Engineer: The target is the ribosomal processing cysteine protease Prp, from the Terrabacteria group.

Target sequence: MIEACIRTKRDKIVSYEISGHAESGEYGHDVVCAAVSVLSITTANNIYEMAHIKPVTQMEDGYLYVEIPLSIPEKQGVLAQTLLEAFANSMKAVEKSYGQYITLKFENGGQ

Starting nanobody, with each chain numbered sequentially: QGQLVESGGGLVQPGGSLRLSCADAGDFFFMYVLAWYRQAPGKERELVARITSGGTTNYADFVKGRFTISRDNAKSTLYLQMNSLKPEDTAMYYCARRLPMSPPDDFSYWGQGTRVTVSA

The predicted pose of the binder on its target:
């Protein structure tokens, strides 16, 4: 089972966290595994390469955590949010199609 | 088959060093968990080392600090630096890749291997 959590603060995405592994031998797990892995890692890379923000990351086997630094220039912040919102929309689509293999939640981290 | 190509194997004396390379001709090298496995004649293939997309490494117990796994995402190349080689390290060495969320032991892509022989 793959679990994904997208955290927001003041209606902005500040971090995402993905944990777990696909179960061996199930076809739908392979699809979810590929989609989630590509989406999560490329979003972090695009924030770095396109928005010129180095996200705080922790990448381990079966685990990925990405967080936006609190203090960033306005233009870079807008681009980073665009990339993060695209990521979130894509993950919603994956859950809608493959909800038996992935749980997606959004958590509000307050003010 | 043939997207992963190992090189750098050879004949070396005990105590010697070799550096193995694995070139990945496929796309998205930067996202894979990469690993080196080895197989000696008559034995099962066993994990030597692995490295995540973020650079976190894990080694089999028999490595005992002698080998170092590394990756160069710009060159799409995985490395294994092997020092203090012993005769029991004699084996065919394979590189492999999987996605981070795949089952931990389910590597789906493998190279053809490079032979390492450690003998006096």
């Amino acid at each position: 089972m793959i679990e994904a959590c997208i955290r927001t603060k003041r209606d902005k995405i500040v971090s995402y966290e993905i944990s777990g592994h696909a179960e061996s031998g199930e076809y739908g797990h392979d699809v979810v595994c590929a989609a989630v892995s590509v989406l999560s890692i490329t979003t972090a890379n695009n924030i770095y390469e396109m928005a010129h923000i180095k996200p705080v990351t922790q990448m381990e086997d079966g685990y990925l955590y990405v967080e936006i630094p609190l203090s960033i220039p306005e233009k870079q912040g807008v681009l980073a949010q665009t990339l993060l919102e695209a990521f979130a929309n894509s993950m919603k689509a994956v859950e809608k199609s493959y909800g038996q293999y992935i749980t997606l939640k959004f958590e509000n981290g307050g003010q | 088959q043939g997207q992963l190509v190992e090189s750098g194997g050879g004949l070396v004396q005990p105590g010697g060093s070799l550096r193995l390379s694995c070139a990945d001709a496929g796309d998205f090298f930067f996202m894979y968990v990469l690993a080196w496995y080895r197989q000696a004649p008559g034995k099962e293939r066993e994990l030597v080392a692995r490295i995540t997309s973020g650079g976190t490494t894990n080694y089999a117990d028999f490595v005992k600090g002698r080998f170092t796994i590394s990756r160069d995402n710009a060159k799409s190349t995985l490395y294994l630096q092997m020092n203090s080689l012993k005769p029991e390290d004699t084996a065919m060495y394979y590189c492999a890749r999987r996605l981070p969320m795949s089952p931990p032991d389910d590597f789906s892509y493998w190279g053809q291997g490079t032979r390492v022989t450690v003998s006096a």

Analyst: Every structure and change in binding here is predicted, not measured.

Engineer: The first trial is G54S, in the binder's CDR2, where Gly54 only grazes the target's Met59. How would you characterise its impact on the bound state?

Analyst: The modelled bound state is essentially unaltered. Ser54 forms a hydrogen bond to the target's Glu60, but binder Arg50 loses its salt bridge to target Asp61, so the changes may offset each other. The starting design remains the template, meaning the best design so far.

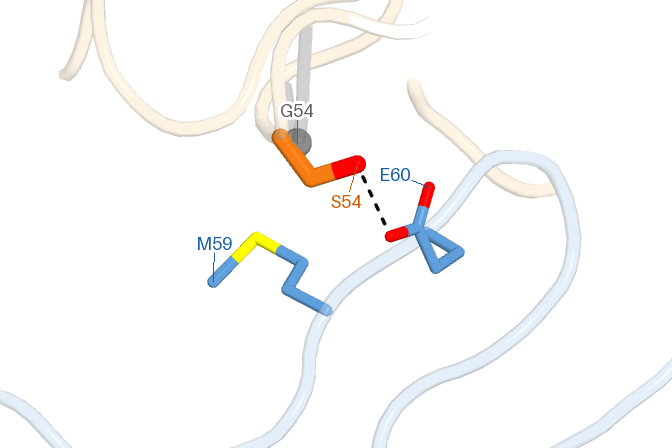
G54S beside target Met59 and Glu60, with the old residue in gray, the new side chain in orange and target residues in blue. Here and below, any dashes link polar atoms that lie close in one sampled model; a bond that most other predictions lack is treated as absent in the text.

Engineer: In CDR3, the backbone of Ser102 hydrogen-bonds to target His21. Is S102E a help, a hindrance, or neither for binding?

Analyst: Neither, really, as predicted, so the template keeps serine. Glu102 retains the backbone bond and rests against target Cys33, but it also brings a negative charge near target Asp30. Repulsion may cancel the added packing.

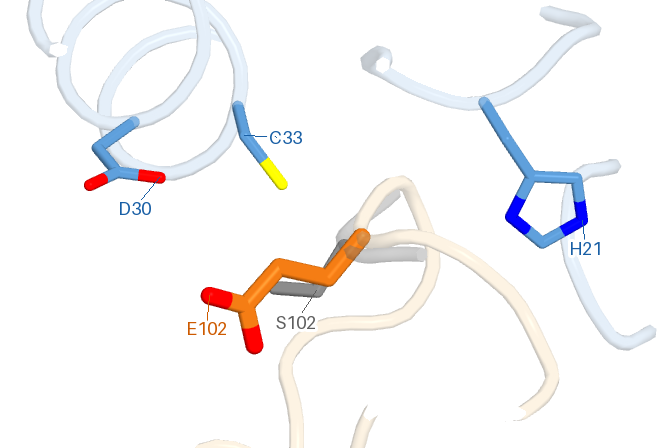
S102E with target His21, Asp30 and Cys33.

Engineer: Arg98, also in CDR3, forms a salt bridge with target Asp61. Does the R98I variant retain less affinity than the template?

Analyst: Yes, it is predicted to retain less, and Arg98 stays. The variant cannot be placed reliably on the target, so its contacts are unknown. Isoleucine cannot pair with a carboxylate, which is a plausible cause.

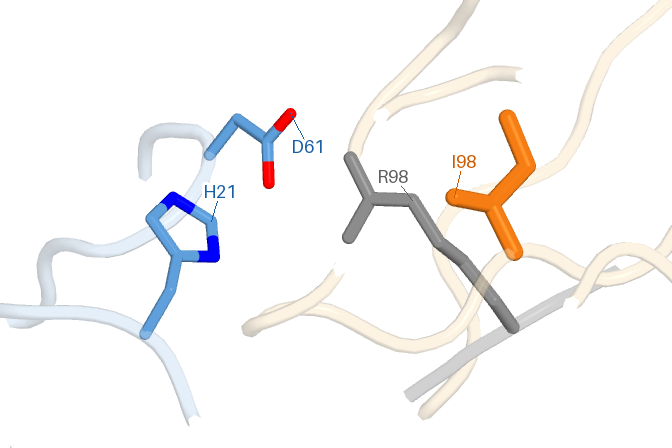
R98I laid onto the template's pose, with target His21 and Asp61.

Engineer: In CDR2, Thr52 lies against target Glu60 and Asp61, while Thr56 just brushes Glu60. Predict the consequence of T52K with T56W for target engagement.

Analyst: Probably weaker engagement, so neither is kept. No dependable bound arrangement emerges. The larger side chains may crowd this acidic patch despite lysine's favourable charge, but I cannot separate their effects.

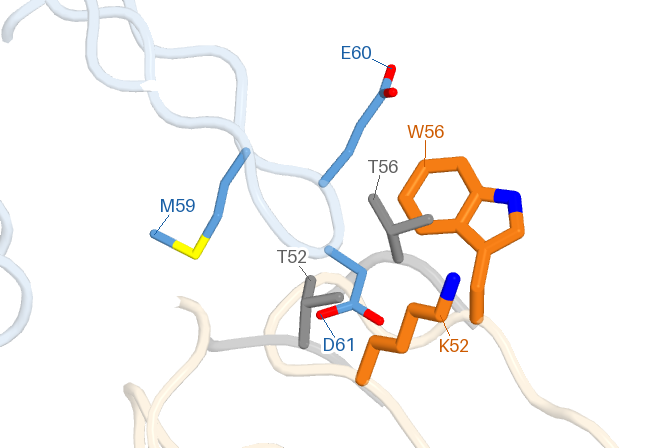
T52K and T56W with target Met59, Glu60 and Asp61.

Engineer: Met101 in CDR3 nestles among target Ile2, Ile18, Gly62 and Tyr63, and shares a backbone hydrogen bond with target Ala22. Determine whether binding rises after M101I.

Analyst: No, predicted binding falls, and the template is unchanged. The pose is too uncertain to read contacts from. Isoleucine is also hydrophobic, but it is shorter and branches next to the backbone, so it may fit this pocket less well.

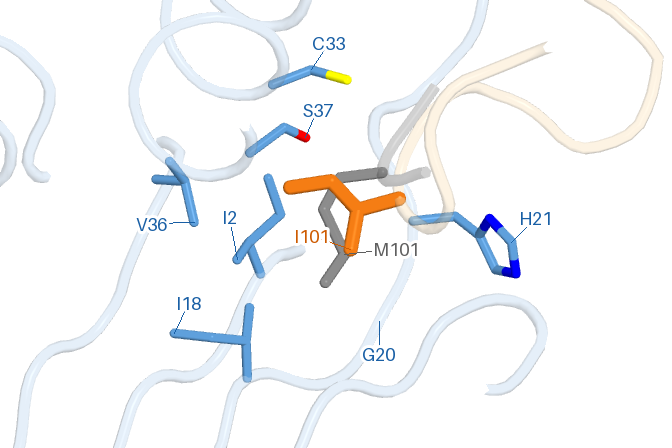
M101I with target residues including Ile2, Ile18 and Val36.

Engineer: The next trial combines R98P and P103A in CDR3. Arg98 pairs with target Asp61, and Pro103 sits against target Ala22 and Ser24. What is the impact on the bound state?

Analyst: It is predicted to be destabilised, and both substitutions are dropped. There is no trustworthy pose to inspect. Losing the arginine's charge would be consistent with R98I, though adding one proline and removing another could also reshape the loop.

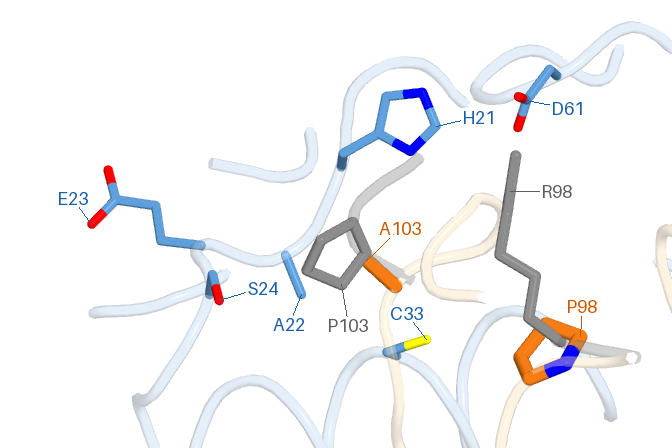
R98P and P103A laid onto the template's pose, with target residues including Ala22, Ser24 and Asp61.

Engineer: Arg50 in CDR2 also forms a salt bridge with target Asp61. Could you give me your verdict on R50L: a help, a hindrance, or neither?

Analyst: Neither, according to the prediction, and the template keeps Arg50. Leu50 makes no lasting contact with the target. This salt bridge therefore seems dispensable, whereas replacing Arg98 carries a cost even though both arginines reach the same aspartate.

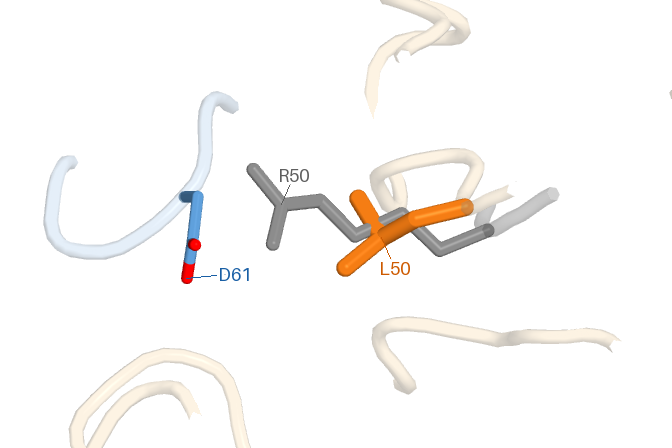
R50L with target Asp61.

Engineer: Take binder Thr52 again, resting against target Glu60 and Asp61. Does the T52S variant retain less affinity than the template?

Analyst: No, its expected affinity is about the same, so threonine stays. Ser52 keeps that packing and adds a hydrogen bond to Glu60, while binder Val33 comes against Asp61. These additions bring no clear benefit, but a small hydroxyl-bearing side chain seems to fit with or without the methyl group.

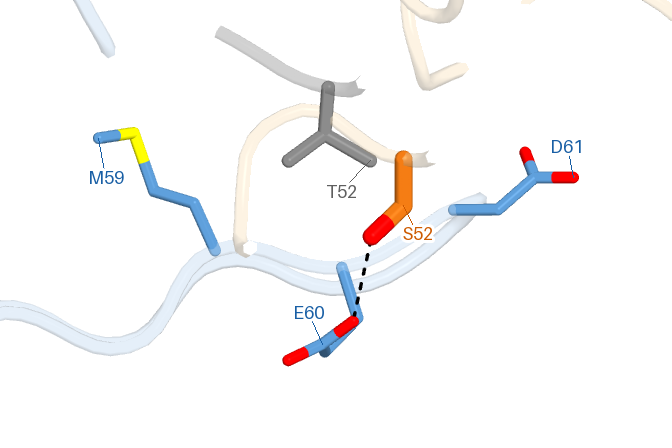
T52S with target Met59, Glu60 and Asp61.

Engineer: Its CDR2 neighbour Ser53 makes only glancing contact with target Met59. What do you predict S53N does to target engagement?

Analyst: Probably much stronger engagement, and this variant becomes the template. Asn53 presses against target Met59 and Glu60 and hydrogen-bonds to the backbone of Glu60 and Asp61. Its longer amide side chain likely reaches main-chain groups that serine cannot.

Elsewhere, binder Val33 meets target Asp61, binder Thr52 hydrogen-bonds to target Glu60, and the backbone of binder Pro100 bonds to target His21. The Arg50 salt bridge is lost in this model, again suggesting that it matters little.

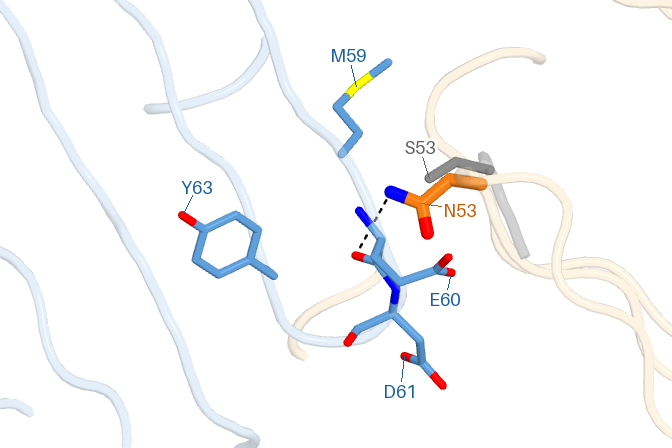
S53N with the old binder laid onto the new pose, beside target Met59, Glu60, Asp61 and Tyr63.

Engineer: In this template, Leu99 of CDR3 contacts Ser37 on a target helix. Does binding rise after L99W?

Analyst: Yes, computed binding rises, and Trp99 joins the template. Its broad indole ring spreads across target Cys33, Ala34, Ser37 and Val38, probably burying helix surface that leucine leaves exposed.

The surroundings may contribute too. Binder Phe28 reaches target Val38, and binder Pro103 meets target His29. Binder Asp106 gains a hydrogen bond to His29 and no longer sits near the like-charged target Asp30.

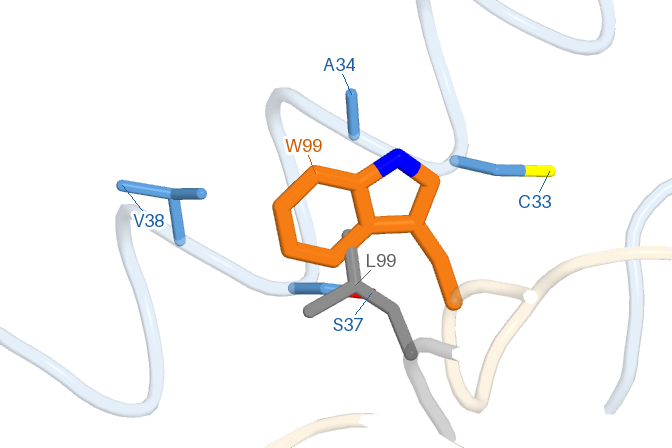
L99W with target Cys33, Ala34, Ser37 and Val38.

Engineer: Binder Pro103 now lies against target Ser24 and His29. How would you characterise the impact of P103V on the bound state?

Analyst: The modelled bound state is destabilised, so proline stays. Val103 contacts target Glu23 and Ser24 but leaves His29, and binder Asp106 loses its hydrogen bond to that histidine. Proline's rigid ring may hold this stretch of CDR3 in a shape that suits the target.

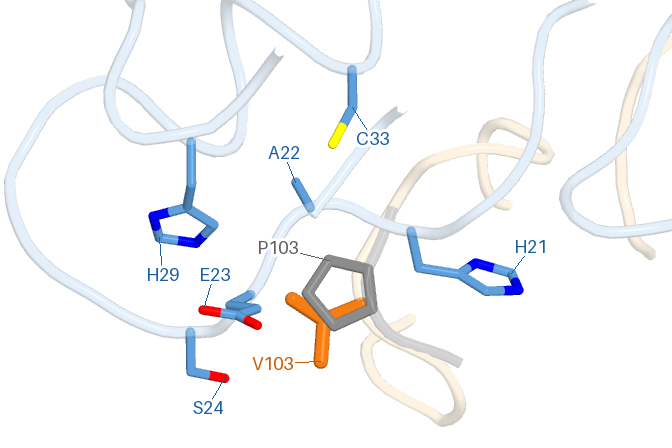
P103V with target residues including Glu23, Ser24 and His29.

Engineer: F30I and M101F come together. Phe30 in CDR1 touches target Ile41. Binder Met101 sits among target Ile2, Ile18, Cys33, Gly62 and Tyr63, with its backbone bonded to Ala22. Is the pair a help, a hindrance, or neither?

Analyst: A predicted help, and both enter the template. Ile30 only skims target Met59, while binder Phe28 takes up contact with Ile41. Phe101 keeps the backbone bond and the pocket contacts, except that it trades Cys33 for target Val36. The aromatic ring may fill the pocket better, but neither substitution appears alone, so the credit belongs to the pair.

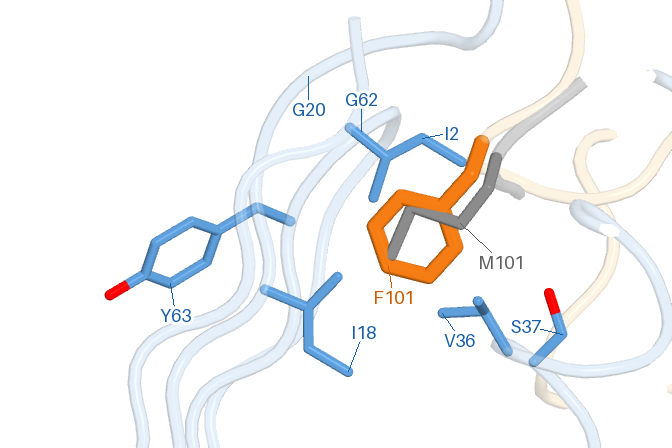
M101F with target residues including Ile2, Ile18, Val36 and Tyr63.

Engineer: Binder Asn53 rests on target Met59 and Glu60 and bonds to the backbone of Glu60 and Asp61. Does the N53V variant retain less affinity than the template?

Analyst: Yes, far less in the prediction, so Asn53 stays. Val53 keeps only the Met59 contact, and its side chain cannot form hydrogen bonds. Binder Phe28, Met31 and Val33 lose their contacts with target Ile41, Ser37 and Asp61, respectively.

New helix contacts from binder Met31, Phe101 and Ser102 apparently do not compensate. Together with the serine comparison, this points to the amide's bonds to the target backbone as the main value of this position.

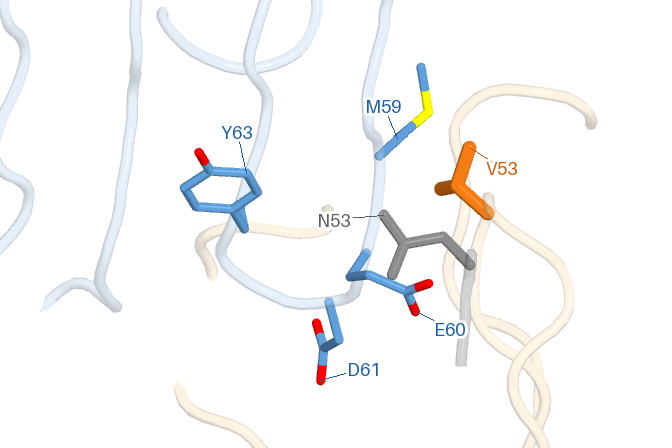
N53V with target Met59, Glu60, Asp61 and Tyr63.

Engineer: Binder Phe101 occupies the pocket lined by target Ile2, Ile18, Val36, Gly62 and Tyr63. Predict the consequence of F101G for target engagement.

Analyst: Probably much weaker engagement, and phenylalanine is retained. Gly101 keeps the backbone bond to target Ala22 and adds one to Asp61, but has no side chain to fill the pocket. Among other shifts, binder Gly54 and Pro100 lose backbone bonds to target Glu60 and His21, respectively. Lost hydrophobic burial is the likely cause, perhaps compounded by a more flexible loop.

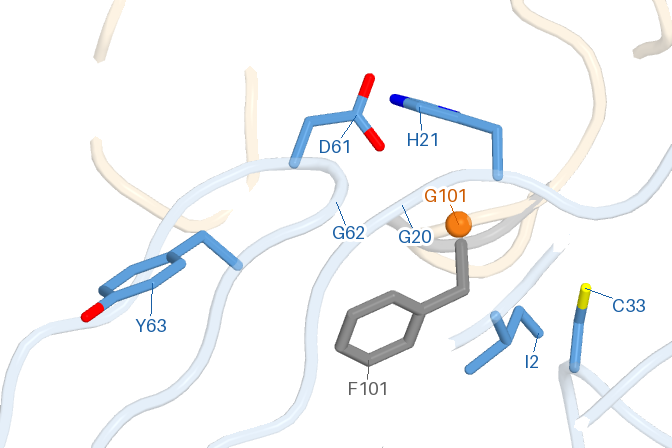
F101G with target residues including Ile2, Asp61, Gly62 and Tyr63.

Engineer: Asp106 in CDR3 hydrogen-bonds to target His29. Determine whether binding rises after D106I.

Analyst: No, predicted binding stays about flat, and the template keeps aspartate. Ile106 gives up the bond and only brushes target Ser24. That bond seems to add little, which suggests its loss is not the main explanation for P103V either.

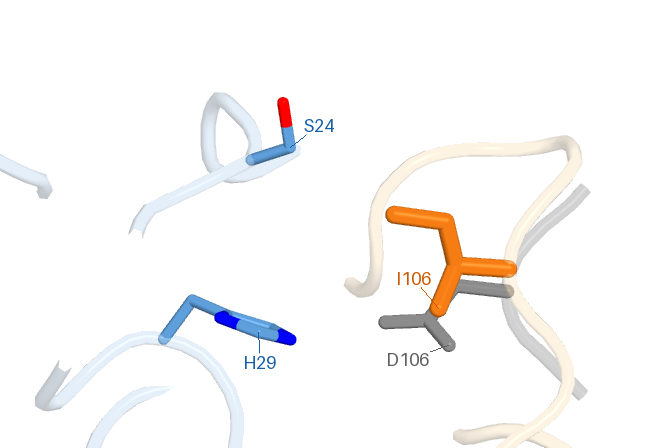
D106I with target Ser24 and His29.

Engineer: Val33 in CDR1 leans on target Asp61. What is the impact of V33A on the bound state?

Analyst: It is computed to be destabilised, so valine stays. Ala33 scarcely reaches Asp61, and binder Thr52 and Gly54 lose their hydrogen bonds to target Glu60, although binder Ser102 gains contact with target Cys33. Valine's bulk may both touch the target and brace CDR2 against it.

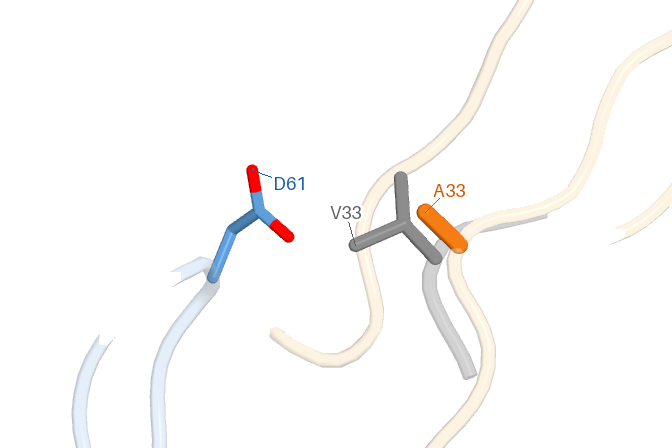
V33A with target Asp61.

Engineer: Which design is best overall?

Analyst: The one carrying F30I, S53N, L99W and M101F. It is predicted to bind far better than the start, and its interface is modelled with confidence.

Final sequence: QGQLVESGGGLVQPGGSLRLSCADAGDFFIMYVLAWYRQAPGKERELVARITNGGTTNYADFVKGRFTISRDNAKSTLYLQMNSLKPEDTAMYYCARRWPFSPPDDFSYWGQGTRVTVSA

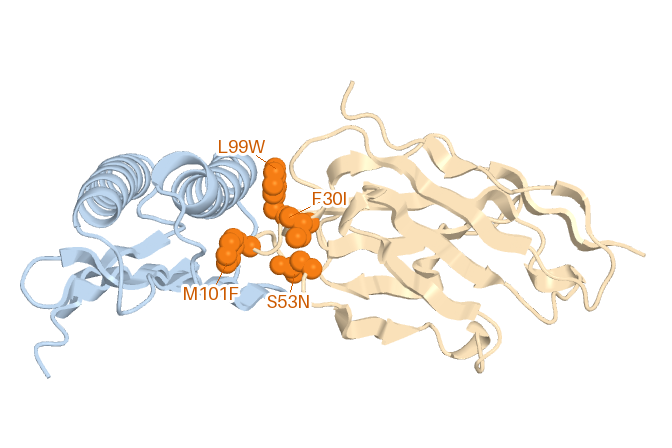
The whole final complex, with the target in pale blue, the binder in pale orange and side chains that differ from the start as orange spheres.

Engineer: What does this target want from a binder?

Analyst: In CDR3, the predictions favour large hydrophobic side chains: tryptophan at 99 across the target helix from Cys33 to Val38, and a long or aromatic residue at 101 in the pocket by target Ile2, Ile18 and Tyr63. The best design has phenylalanine there, introduced together with Ile30. They also favour Arg98 opposite target Asp61, and proline at 103.

In CDR2, they favour asparagine at 53, bonding to the backbone of target Glu60 and Asp61, and accept either threonine or serine at 52. From CDR1, Val33 appears to support that patch, while Phe28 and Met31 cover the helix around target Ile41.

They argue against isoleucine or glycine at binder position 101, valine at 53 or 103, alanine at 33, removing Arg98, and the bulky pairing of Lys52 with Trp56. The polar contacts of binder Arg50 and Asp106 look optional. Overall, the predictions favour a filled pocket, a covered helix and an amide that reaches the target's backbone.